Side-chain replacements in a minibinder for a PilZ domain-containing protein

The starting design is a 77-residue helical minibinder that lays its second and third helices against a PilZ domain-containing protein from Skermanella. The target sequence may cover just one domain of that protein.

Target: MPTETRQLVFTDDEVTAALAAHNRMSQSRLFVGRIVSCRVRPGDDPAVDLTLRHETTGGTYQLAFGADVVGPALIRYCLEINIPLPRRGRKGFLTVQGRIAMTVTLEPHADPVC

Starting design: SDEEIFKMLIKMIKREMRRIEKYASNKQVKETYLVIQDLIRDFRREKSPRGRRVLLQAIITLFEMLLELLEKLEKNQ

Modelled complex:
């Protein structure tokens, strides 16, 4: 049986929206202020650099988030806006041409019994 | 450890099963729960510590989302 892999490639605006929503809904705030920009880090590890604006002072600052924050935020985003997620597939994250992507891999046979 | 957190998370989800089943006709509740089940399966299969960490955080995030959905639905009764 062939292996099937699908990619959901997210725009920087979608990643921004996902992180903003995740921050509002989280019991522990990930950051303070408003996202001014979101830059996907170059390289194989999915990560983003956010530029943030403090609403009280107007000053800007930067924070970085890896896949352990971006991944969950994007999964929540898909569910909230009704983007269908393939079922029963192994989910992973990577960078595709400067954008964050979720991969879903369907394994054809899960039981290599002796 | 992530394994201890995972085991506690499974227990917490089981404690909520009556609430989840009560509102399972709600599409958002059902879809969120089914994705949680897929992620639990992925965590059990994942060998890398970084991969396990990502999956664990995803399960926690979606379980929080599920609890918020249940709370909203309960307020509307």
């Amino acid at each position: 049986m062939p292996t099937e892999t699908r990619q959901l490639v997210f725009t920087d605006d979608e990643v921004t929206a996902a992180l903003a929503a995740h921050n509002r809904m989280s019991q522990s705030r990930l950051f303070v202020g408003r996202i001014v920009s979101c830059r996907v880090r170059p390289g194989d590890d999915p990560a983003v650099d956010l530029t943030l604006r403090h609403e009280t002072t107007g000053g800007t600052y930067q924070l970085a988030f890896g896949a352990d924050v971006v991944g969950p935020a994007l999964i929540r985003y898909c569910l909230e806006i009704n983007i269908p997620l393939p079922r029963r597939g192994r989910k992973g994250f990577l960078t595709v041409q400067g954008r964050i992507a979720m991969t879903v891999t369907l394994e054809p046979h899960a039981d290599p019994v002796c | 450890s992530d394994e201890e957190i995972f085991k506690m998370l499974i227990k917490m989800i089981k404690r909520e099963m009556r609430r989840i089943e009560k509102y399972a006709s709600n599409k958002q509740v059902k879809e969120t729960y089914l994705v949680i089940q897929d992620l639990i399966r992925d965590f059990r299969r994942e060998k890398s510590p970084r991969g396990r960490r990502v999956l664990l955080q995803a399960i926690i995030t979606l379980f929080e989302m599920l609890l918020e959905l249940l709370e909203k639905l309960e307020k509307n009764q």

On the binder's second helix, Leu34, Val35, Asp38 and Asp42 follow the target from Leu85 to Lys91, an arginine-rich stretch that runs from loop into strand. On the third, Val54, Gln57, Ala58, Thr61, Leu62 and Met65 lie along the target helix spanning Ala67 to Leu79, while binder Arg50 forms a salt bridge with target Asp45. Nothing here is measured in a laboratory: the structures are computed, and each effect is judged from the predicted interface. Every mutant is built on the running best, initially the starting design, and compared with it.

The first mutant has aspartate in place of Leu34, which rests against target Arg87. Per the model, this probably leaves recognition of the target intact. The aspartate keeps the contact and adds a salt bridge to Arg87. Arginine offers both a hydrocarbon stem and a charged tip, so one kind of partner may simply substitute for the other. Leu34 stays.

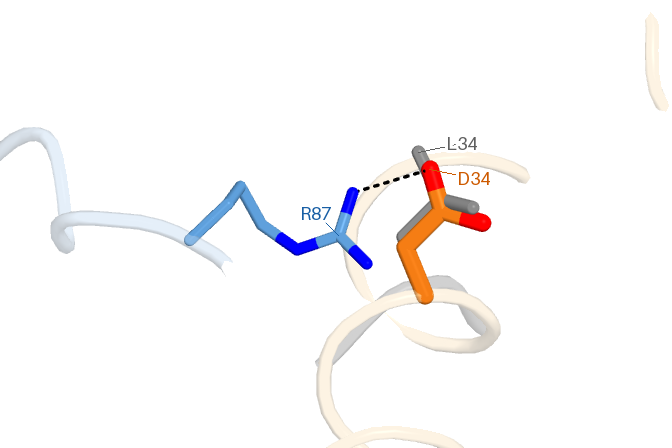
Aspartate in place of Leu34 beside target Arg87, with the old side chain gray, the new one orange and target residues blue. Throughout, dashed lines are the polar contacts of just the one model drawn; some don't hold up in repeat predictions, and the text doesn't count them.

The next mutant combines isoleucine in place of Leu34, alanine in place of Val35 and valine in place of Glu68. The original residues touch target Arg87, Leu85 and, faintly, Met25, respectively. Its affinity is estimated to be far lower than that of the running best. Ile34 still meets Arg87, Ala35 shifts to Leu79, and Val68 settles on Met25. Binder Glu46 gains a salt bridge to target Arg90, but binder Asp42 loses its hydrogen bond to the Lys91 backbone. The second helix may be seated less well, though no single replacement can be blamed.

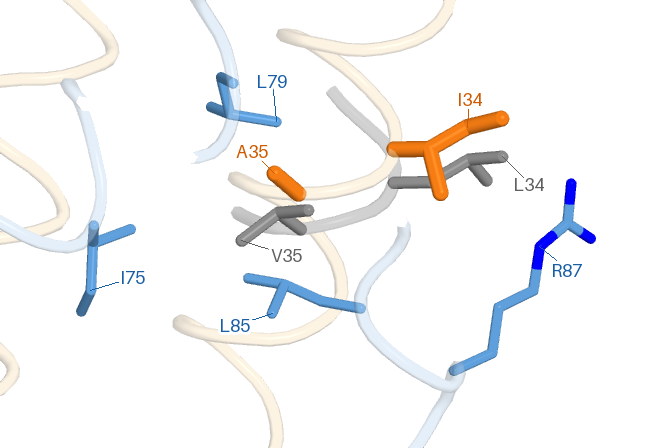
Alanine in place of Val35 and isoleucine in place of Leu34, with target Ile75, Leu79, Leu85 and Arg87.

Now consider methionine in place of Gly51, a third-helix residue with no steady target contact. The prediction reads as a probable gain in affinity. Met51 reaches Phe93 on the target's strand. A flexible, nonpolar side chain suits an aromatic ring and likely fills space that glycine leaves empty; methionine also favors a helix more than glycine does. This mutant becomes the running best.

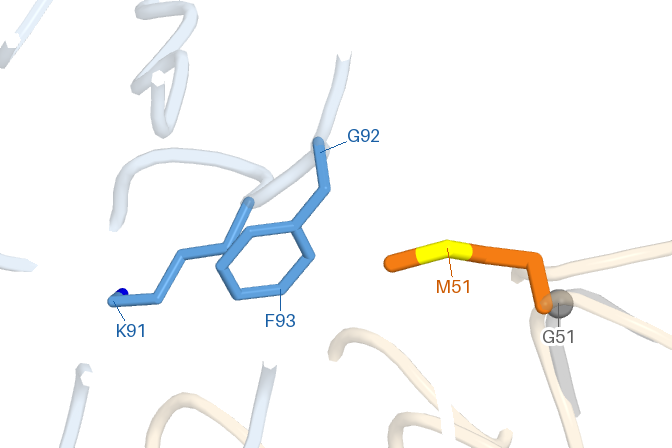
Methionine in place of Gly51, with target Lys91, Gly92 and Phe93.

Ile40, on the binder's second helix, makes no lasting contact with the target. If the binder takes on valine in place of Ile40, its engagement is predicted to be preserved. Valine also stays clear of the target, which probably explains the indifference. Binder Leu62 loses touch with target Arg76 at no evident cost. Ile40 is retained.

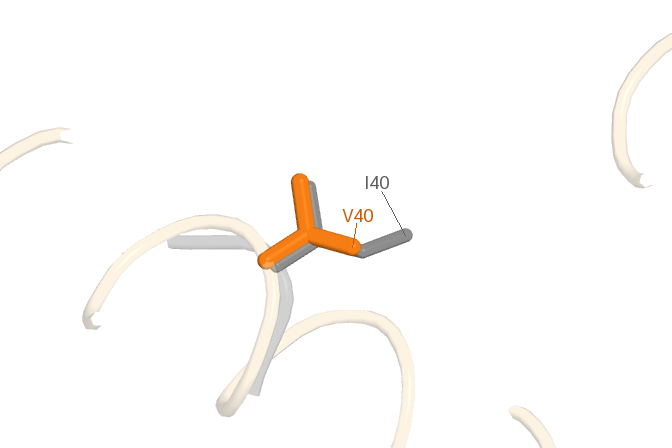
Valine in place of Ile40, with no target residue close enough to be drawn.

Another mutant carries tryptophan in place of Gln28, leucine in place of Glu46 and valine in place of Met51. Gln28 grazes target Leu79 and Glu80, Glu46 grazes Arg90, and Met51 lies on Phe93. With these replacements, predicted affinity falls sharply. The model cannot place the binder with confidence, so there are no new contacts to interpret. Valine may be too short to reach Phe93, but either of the other replacements could also be responsible.

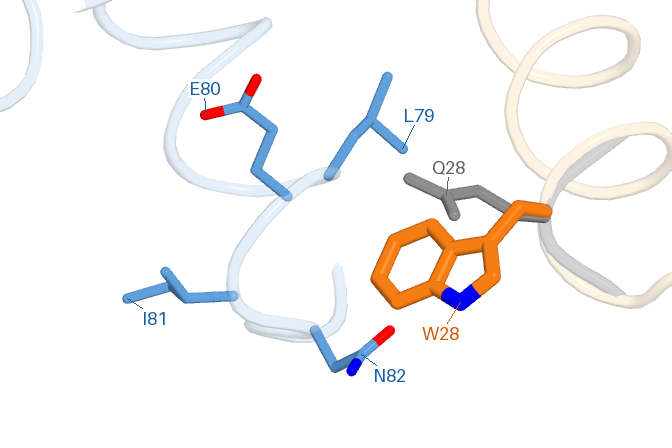
Tryptophan in place of Gln28, laid onto the running best's pose, with target Leu79, Glu80, Ile81 and Asn82.

Next comes lysine in place of Thr32, which only brushes target Leu79. Per the model, this probably impairs recognition. Lysine makes the same faint contact. On the binder's third helix, Gln57 picks up target Pro72, Thr61 loses it, and Leu62 loses Arg76. These small shifts give no clear explanation for the decline, and Thr32 stays.

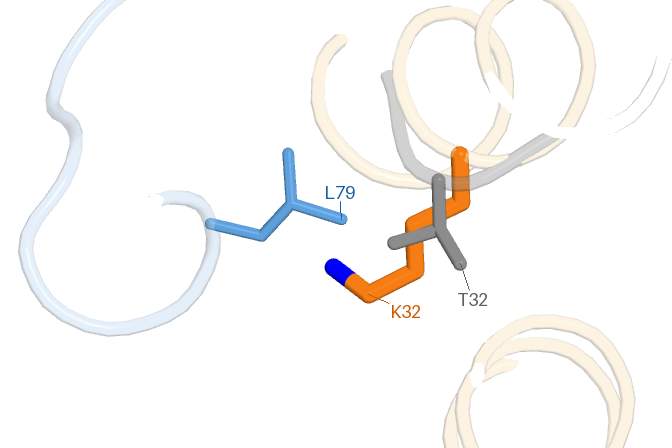
Lysine in place of Thr32, with target Leu79.

Binder Ala58 sits against Pro72 in the target helix. With valine in place of Ala58, affinity is estimated to be much lower than that of the running best. Valine touches Ile75 as well as Pro72, but binder Asp38 loses its hydrogen bond to the Arg88 backbone, among other shifts. The likely reading is that the helices approach too closely here for a branched side chain. An added contact need not mean a better fit.

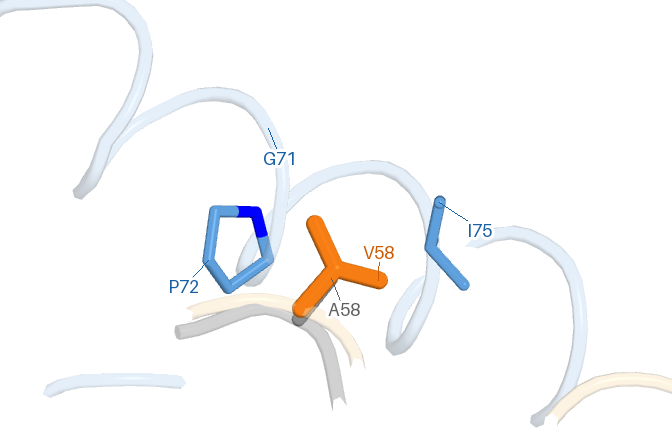
Valine in place of Ala58, with target Gly71, Pro72 and Ile75.

The following mutant has asparagine in place of Leu39, glutamate in place of Arg53 and glutamine in place of Ala58. Leu39 lightly touches target Ile75 and Lys91, Arg53 lightly touches Asp68, and Ala58 rests on Pro72. The calculation points to a large loss in affinity, and no reliable binding arrangement emerges. Crowding at position 58 would agree with the valine result. However, the mutant also removes a nonpolar side chain and puts a negative charge near target Asp68, so the causes cannot be separated.

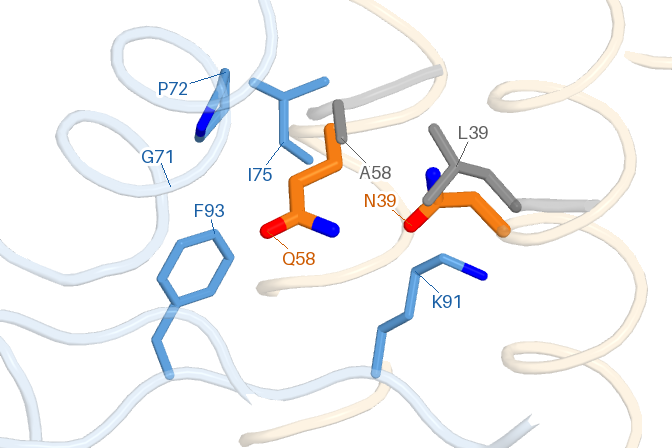
Glutamine in place of Ala58 and asparagine in place of Leu39, with target Gly71, Pro72, Ile75, Lys91 and Phe93.

Binder Arg45, on the second helix, has no steady partner on the target. With glutamine in place of Arg45, engagement is expected to be preserved. Glutamine finds no partner either, suggesting that the charge here matters little. The running best is unchanged.

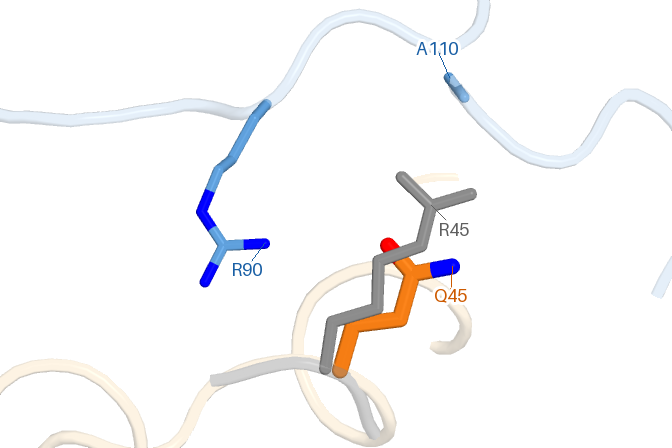
Glutamine in place of Arg45, with target Arg90 and Ala110.

Aspartate in place of Leu34 now returns, together with glutamate in place of Asp42 and methionine in place of Leu62. Leu34 lies on target Arg87, Asp42 hydrogen-bonds to the Lys91 backbone, and Leu62 covers Ile75, Arg76 and Leu79. Through these replacements, computed affinity holds steady. Asp34 again pairs with Arg87. Glu42 keeps the backbone bond, lies against Arg90 and Lys91, and forms a salt bridge with the latter, while Met62 keeps Ile75 and Arg76 but loses Leu79. Gains and losses may cancel, or exposed salt bridges may be worth little in competition with water. None of these replacements is kept.

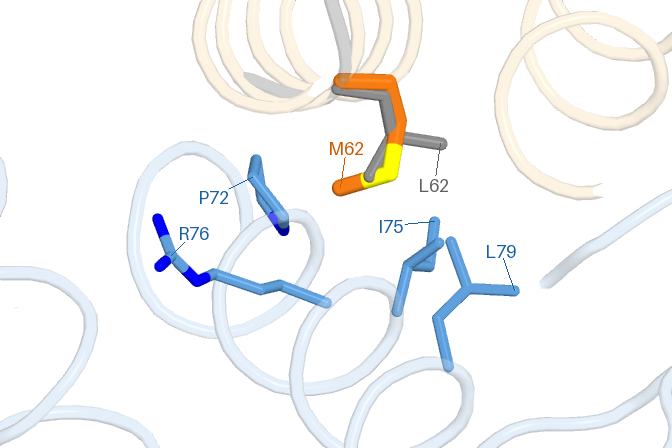
Methionine in place of Leu62, with target Pro72, Ile75, Arg76 and Leu79.

The next mutant has glutamate in place of Ala58, the residue facing target Pro72. Per the model, this probably impairs recognition severely. Like valine, glutamate extends to Ile75. Binder Val54 loses target Phe93 and Leu62 loses Arg76, although Gln28 gains a hydrogen bond to the Leu79 backbone. Since both a nonpolar and a charged replacement fare poorly, size is the likely common cause, perhaps compounded here by burying a charge.

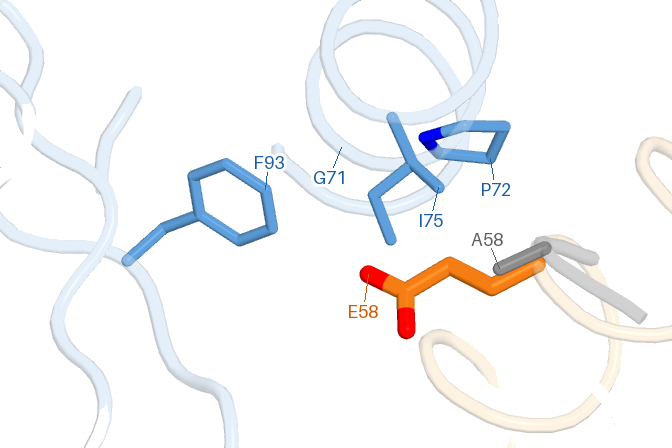
Glutamate in place of Ala58, with target Gly71, Pro72, Ile75 and Phe93.

With leucine in place of Met51, the binder's partner for target Phe93, affinity is estimated to be lower than that of the running best. Leucine misses the ring and only skims Arg90, Lys91 and Gly92. Nearby polar contacts rearrange: binder Asp38 loses the Arg88 backbone, Arg41 bonds to the Arg87 backbone, and Asp42 pairs with Lys91. Nonpolar character alone seems insufficient, and methionine's longer, unbranched chain is probably what reaches Phe93. Met51 stays.

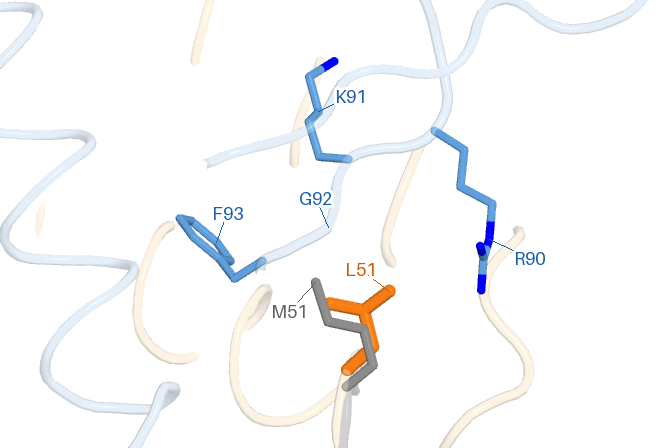
Leucine in place of Met51, with target Arg90, Lys91, Gly92 and Phe93.

Consider alanine in place of Leu62, which lies across target Ile75, Arg76 and Leu79. The predicted result is a loss in affinity. Alanine holds none of these contacts, and binder Asp38 again loses its bond to the Arg88 backbone. New salt bridges, from binder Glu31 to Arg87 and from Asp38 to Lys91, do not compensate. This largely nonpolar patch appears to need a substantial side chain, a need that methionine may also have met earlier.

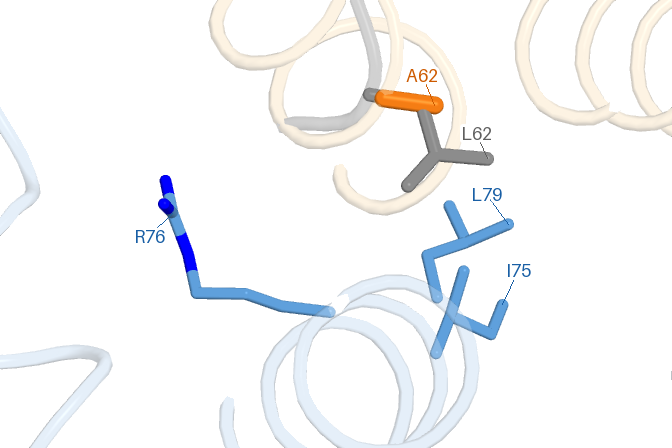
Alanine in place of Leu62, with target Ile75, Arg76 and Leu79.

Binder Val54 nestles among target Ala67, Asp68 and Phe93. If the binder takes on leucine in place of Val54, the model expects impaired engagement. Leucine keeps those neighbors and reaches Pro72, while binder Thr61 loses its own contact with that proline. The extra bulk may nudge the third helix out of its seat. Val54 is retained.

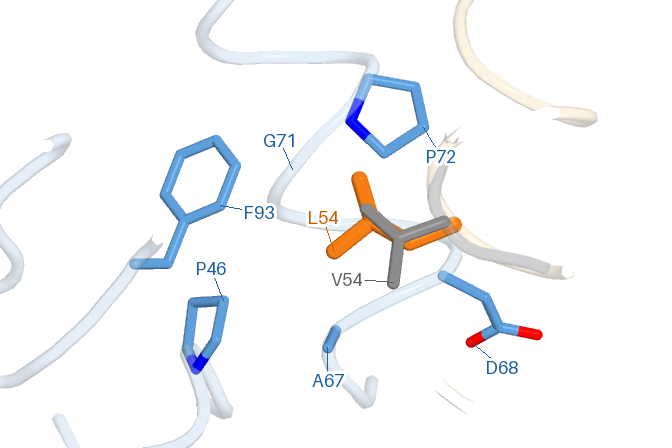
Leucine in place of Val54, with target Pro46, Ala67, Asp68, Gly71, Pro72 and Phe93.

A further mutant has methionine in place of Leu34, asparagine in place of Asp38 and tyrosine in place of Glu46. Leu34 rests on target Arg87, Asp38 forms a salt bridge with Arg87 and a hydrogen bond to the Arg88 backbone, and Glu46 skims Arg90. Predicted affinity falls steeply, and the binder docks differently. Met34 has no steady contact, Asn38 bonds to the backbone of target Arg29, and Tyr46 grazes target Asp68. Removing negative charge opposite an arginine-rich loop is a plausible cause, but Asp38 is never replaced alone.

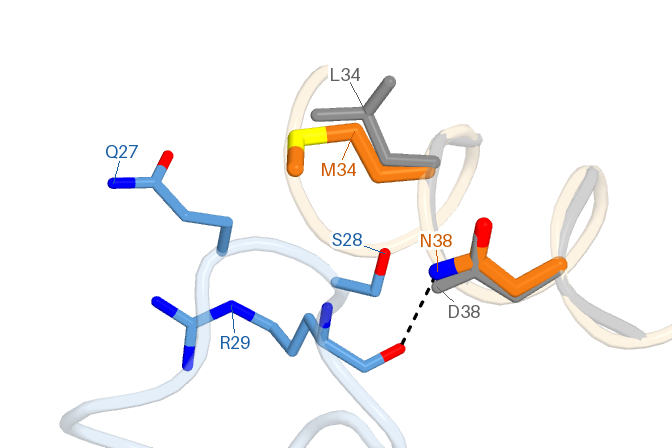
Asparagine in place of Asp38 and methionine in place of Leu34, with the running best laid onto the mutant's pose and target Gln27, Ser28 and Arg29 drawn.

On the third helix, the next mutant has threonine in place of Val54, methionine in place of Gln57 and arginine in place of Met65. Val54 contacts target Ala67, Asp68 and Phe93, Gln57 brushes Asp68 and Pro72, and Met65 lies on Arg76 and Leu79. Per the model, the combination probably enhances recognition. Threonine, close to valine in size and shape, keeps the same neighbors, and Met57 lies more firmly on Asp68. Arg65 retains Leu79 and forms a salt bridge with Glu80, while binder Glu68 gains one with target Arg76. Matching charges while preserving the fit may explain the gain, though the credit belongs to the set. All three replacements enter the running best.

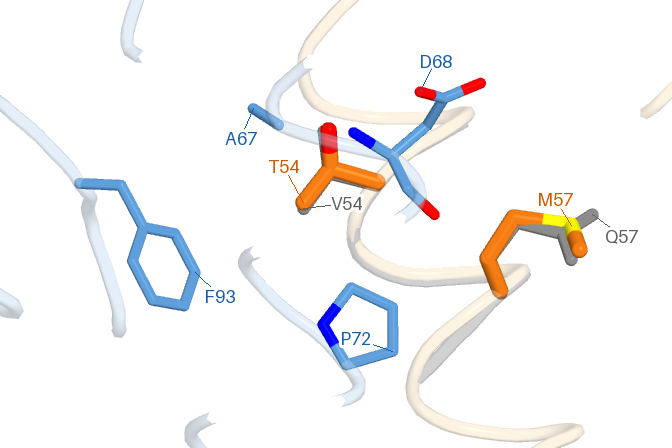
Threonine in place of Val54 and methionine in place of Gln57, with target Ala67, Asp68, Pro72 and Phe93.

Now take arginine in place of Lys14, glycine in place of Ser25 and aspartate in place of Glu31. These binder residues lie in the first helix, the following loop and the second helix, and none steadily touches the target. This mutant's affinity is estimated to be close to that of the running best. Only Asp31 makes contact, faintly, with target Leu79. The replacements are probably too peripheral to matter, and they are not kept.

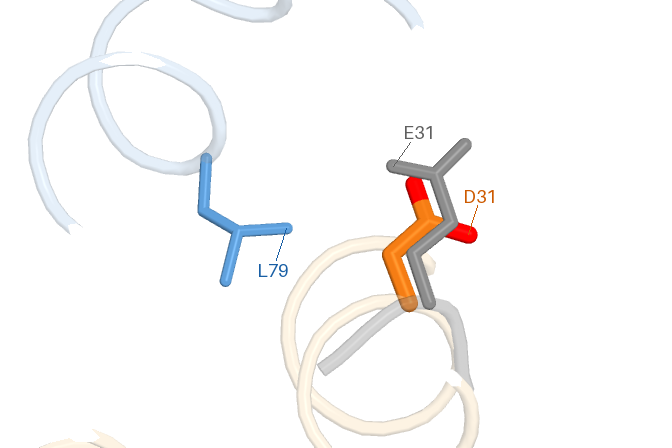
Aspartate in place of Glu31, with target Leu79.

The best design overall therefore carries methionine in place of Gly51, threonine in place of Val54, methionine in place of Gln57 and arginine in place of Met65. Its interface is modelled with confidence, and it is predicted to bind far better than the starting design.

Final design: SDEEIFKMLIKMIKREMRRIEKYASNKQVKETYLVIQDLIRDFRREKSPRMRRTLLMAIITLFERLLELLEKLEKNQ

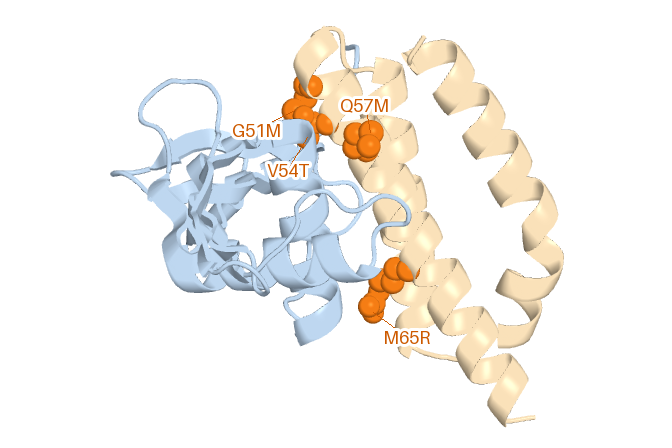
The whole final complex, with the target pale blue, the binder pale orange and the side chains that differ from the start as orange spheres.

Against this target, the predictions favor a closely fitted third helix, with side chains sized to their sites. Binder position 51 does best with a long, flexible methionine reaching target Phe93. Position 54 suits a compact residue such as valine or threonine, position 58 a small alanine against Pro72, and position 62 a large nonpolar residue over Ile75, Arg76 and Leu79. Binder Thr61 completes this face against target His22, Pro72 and Arg76. Met57 and Arg65 are favored as a set with Thr54, the arginine serving both nonpolar Leu79 and acidic Glu80.

Around that core, the favored design places binder Asp38, Asp42 and Glu46 along the target's basic stretch from Arg87 to Lys91, and pairs binder Arg50 with target Asp45 and binder Glu68 with target Arg76. Position 34 accepts leucine or aspartate, and extra salt bridges along the second helix bring no predicted gain by themselves. The predictions argue most strongly against enlarging Ala58. They also disfavor leucine at 51 or 54, alanine at 62 and lysine at 32, and they suggest caution in removing the acids that face the target's arginines.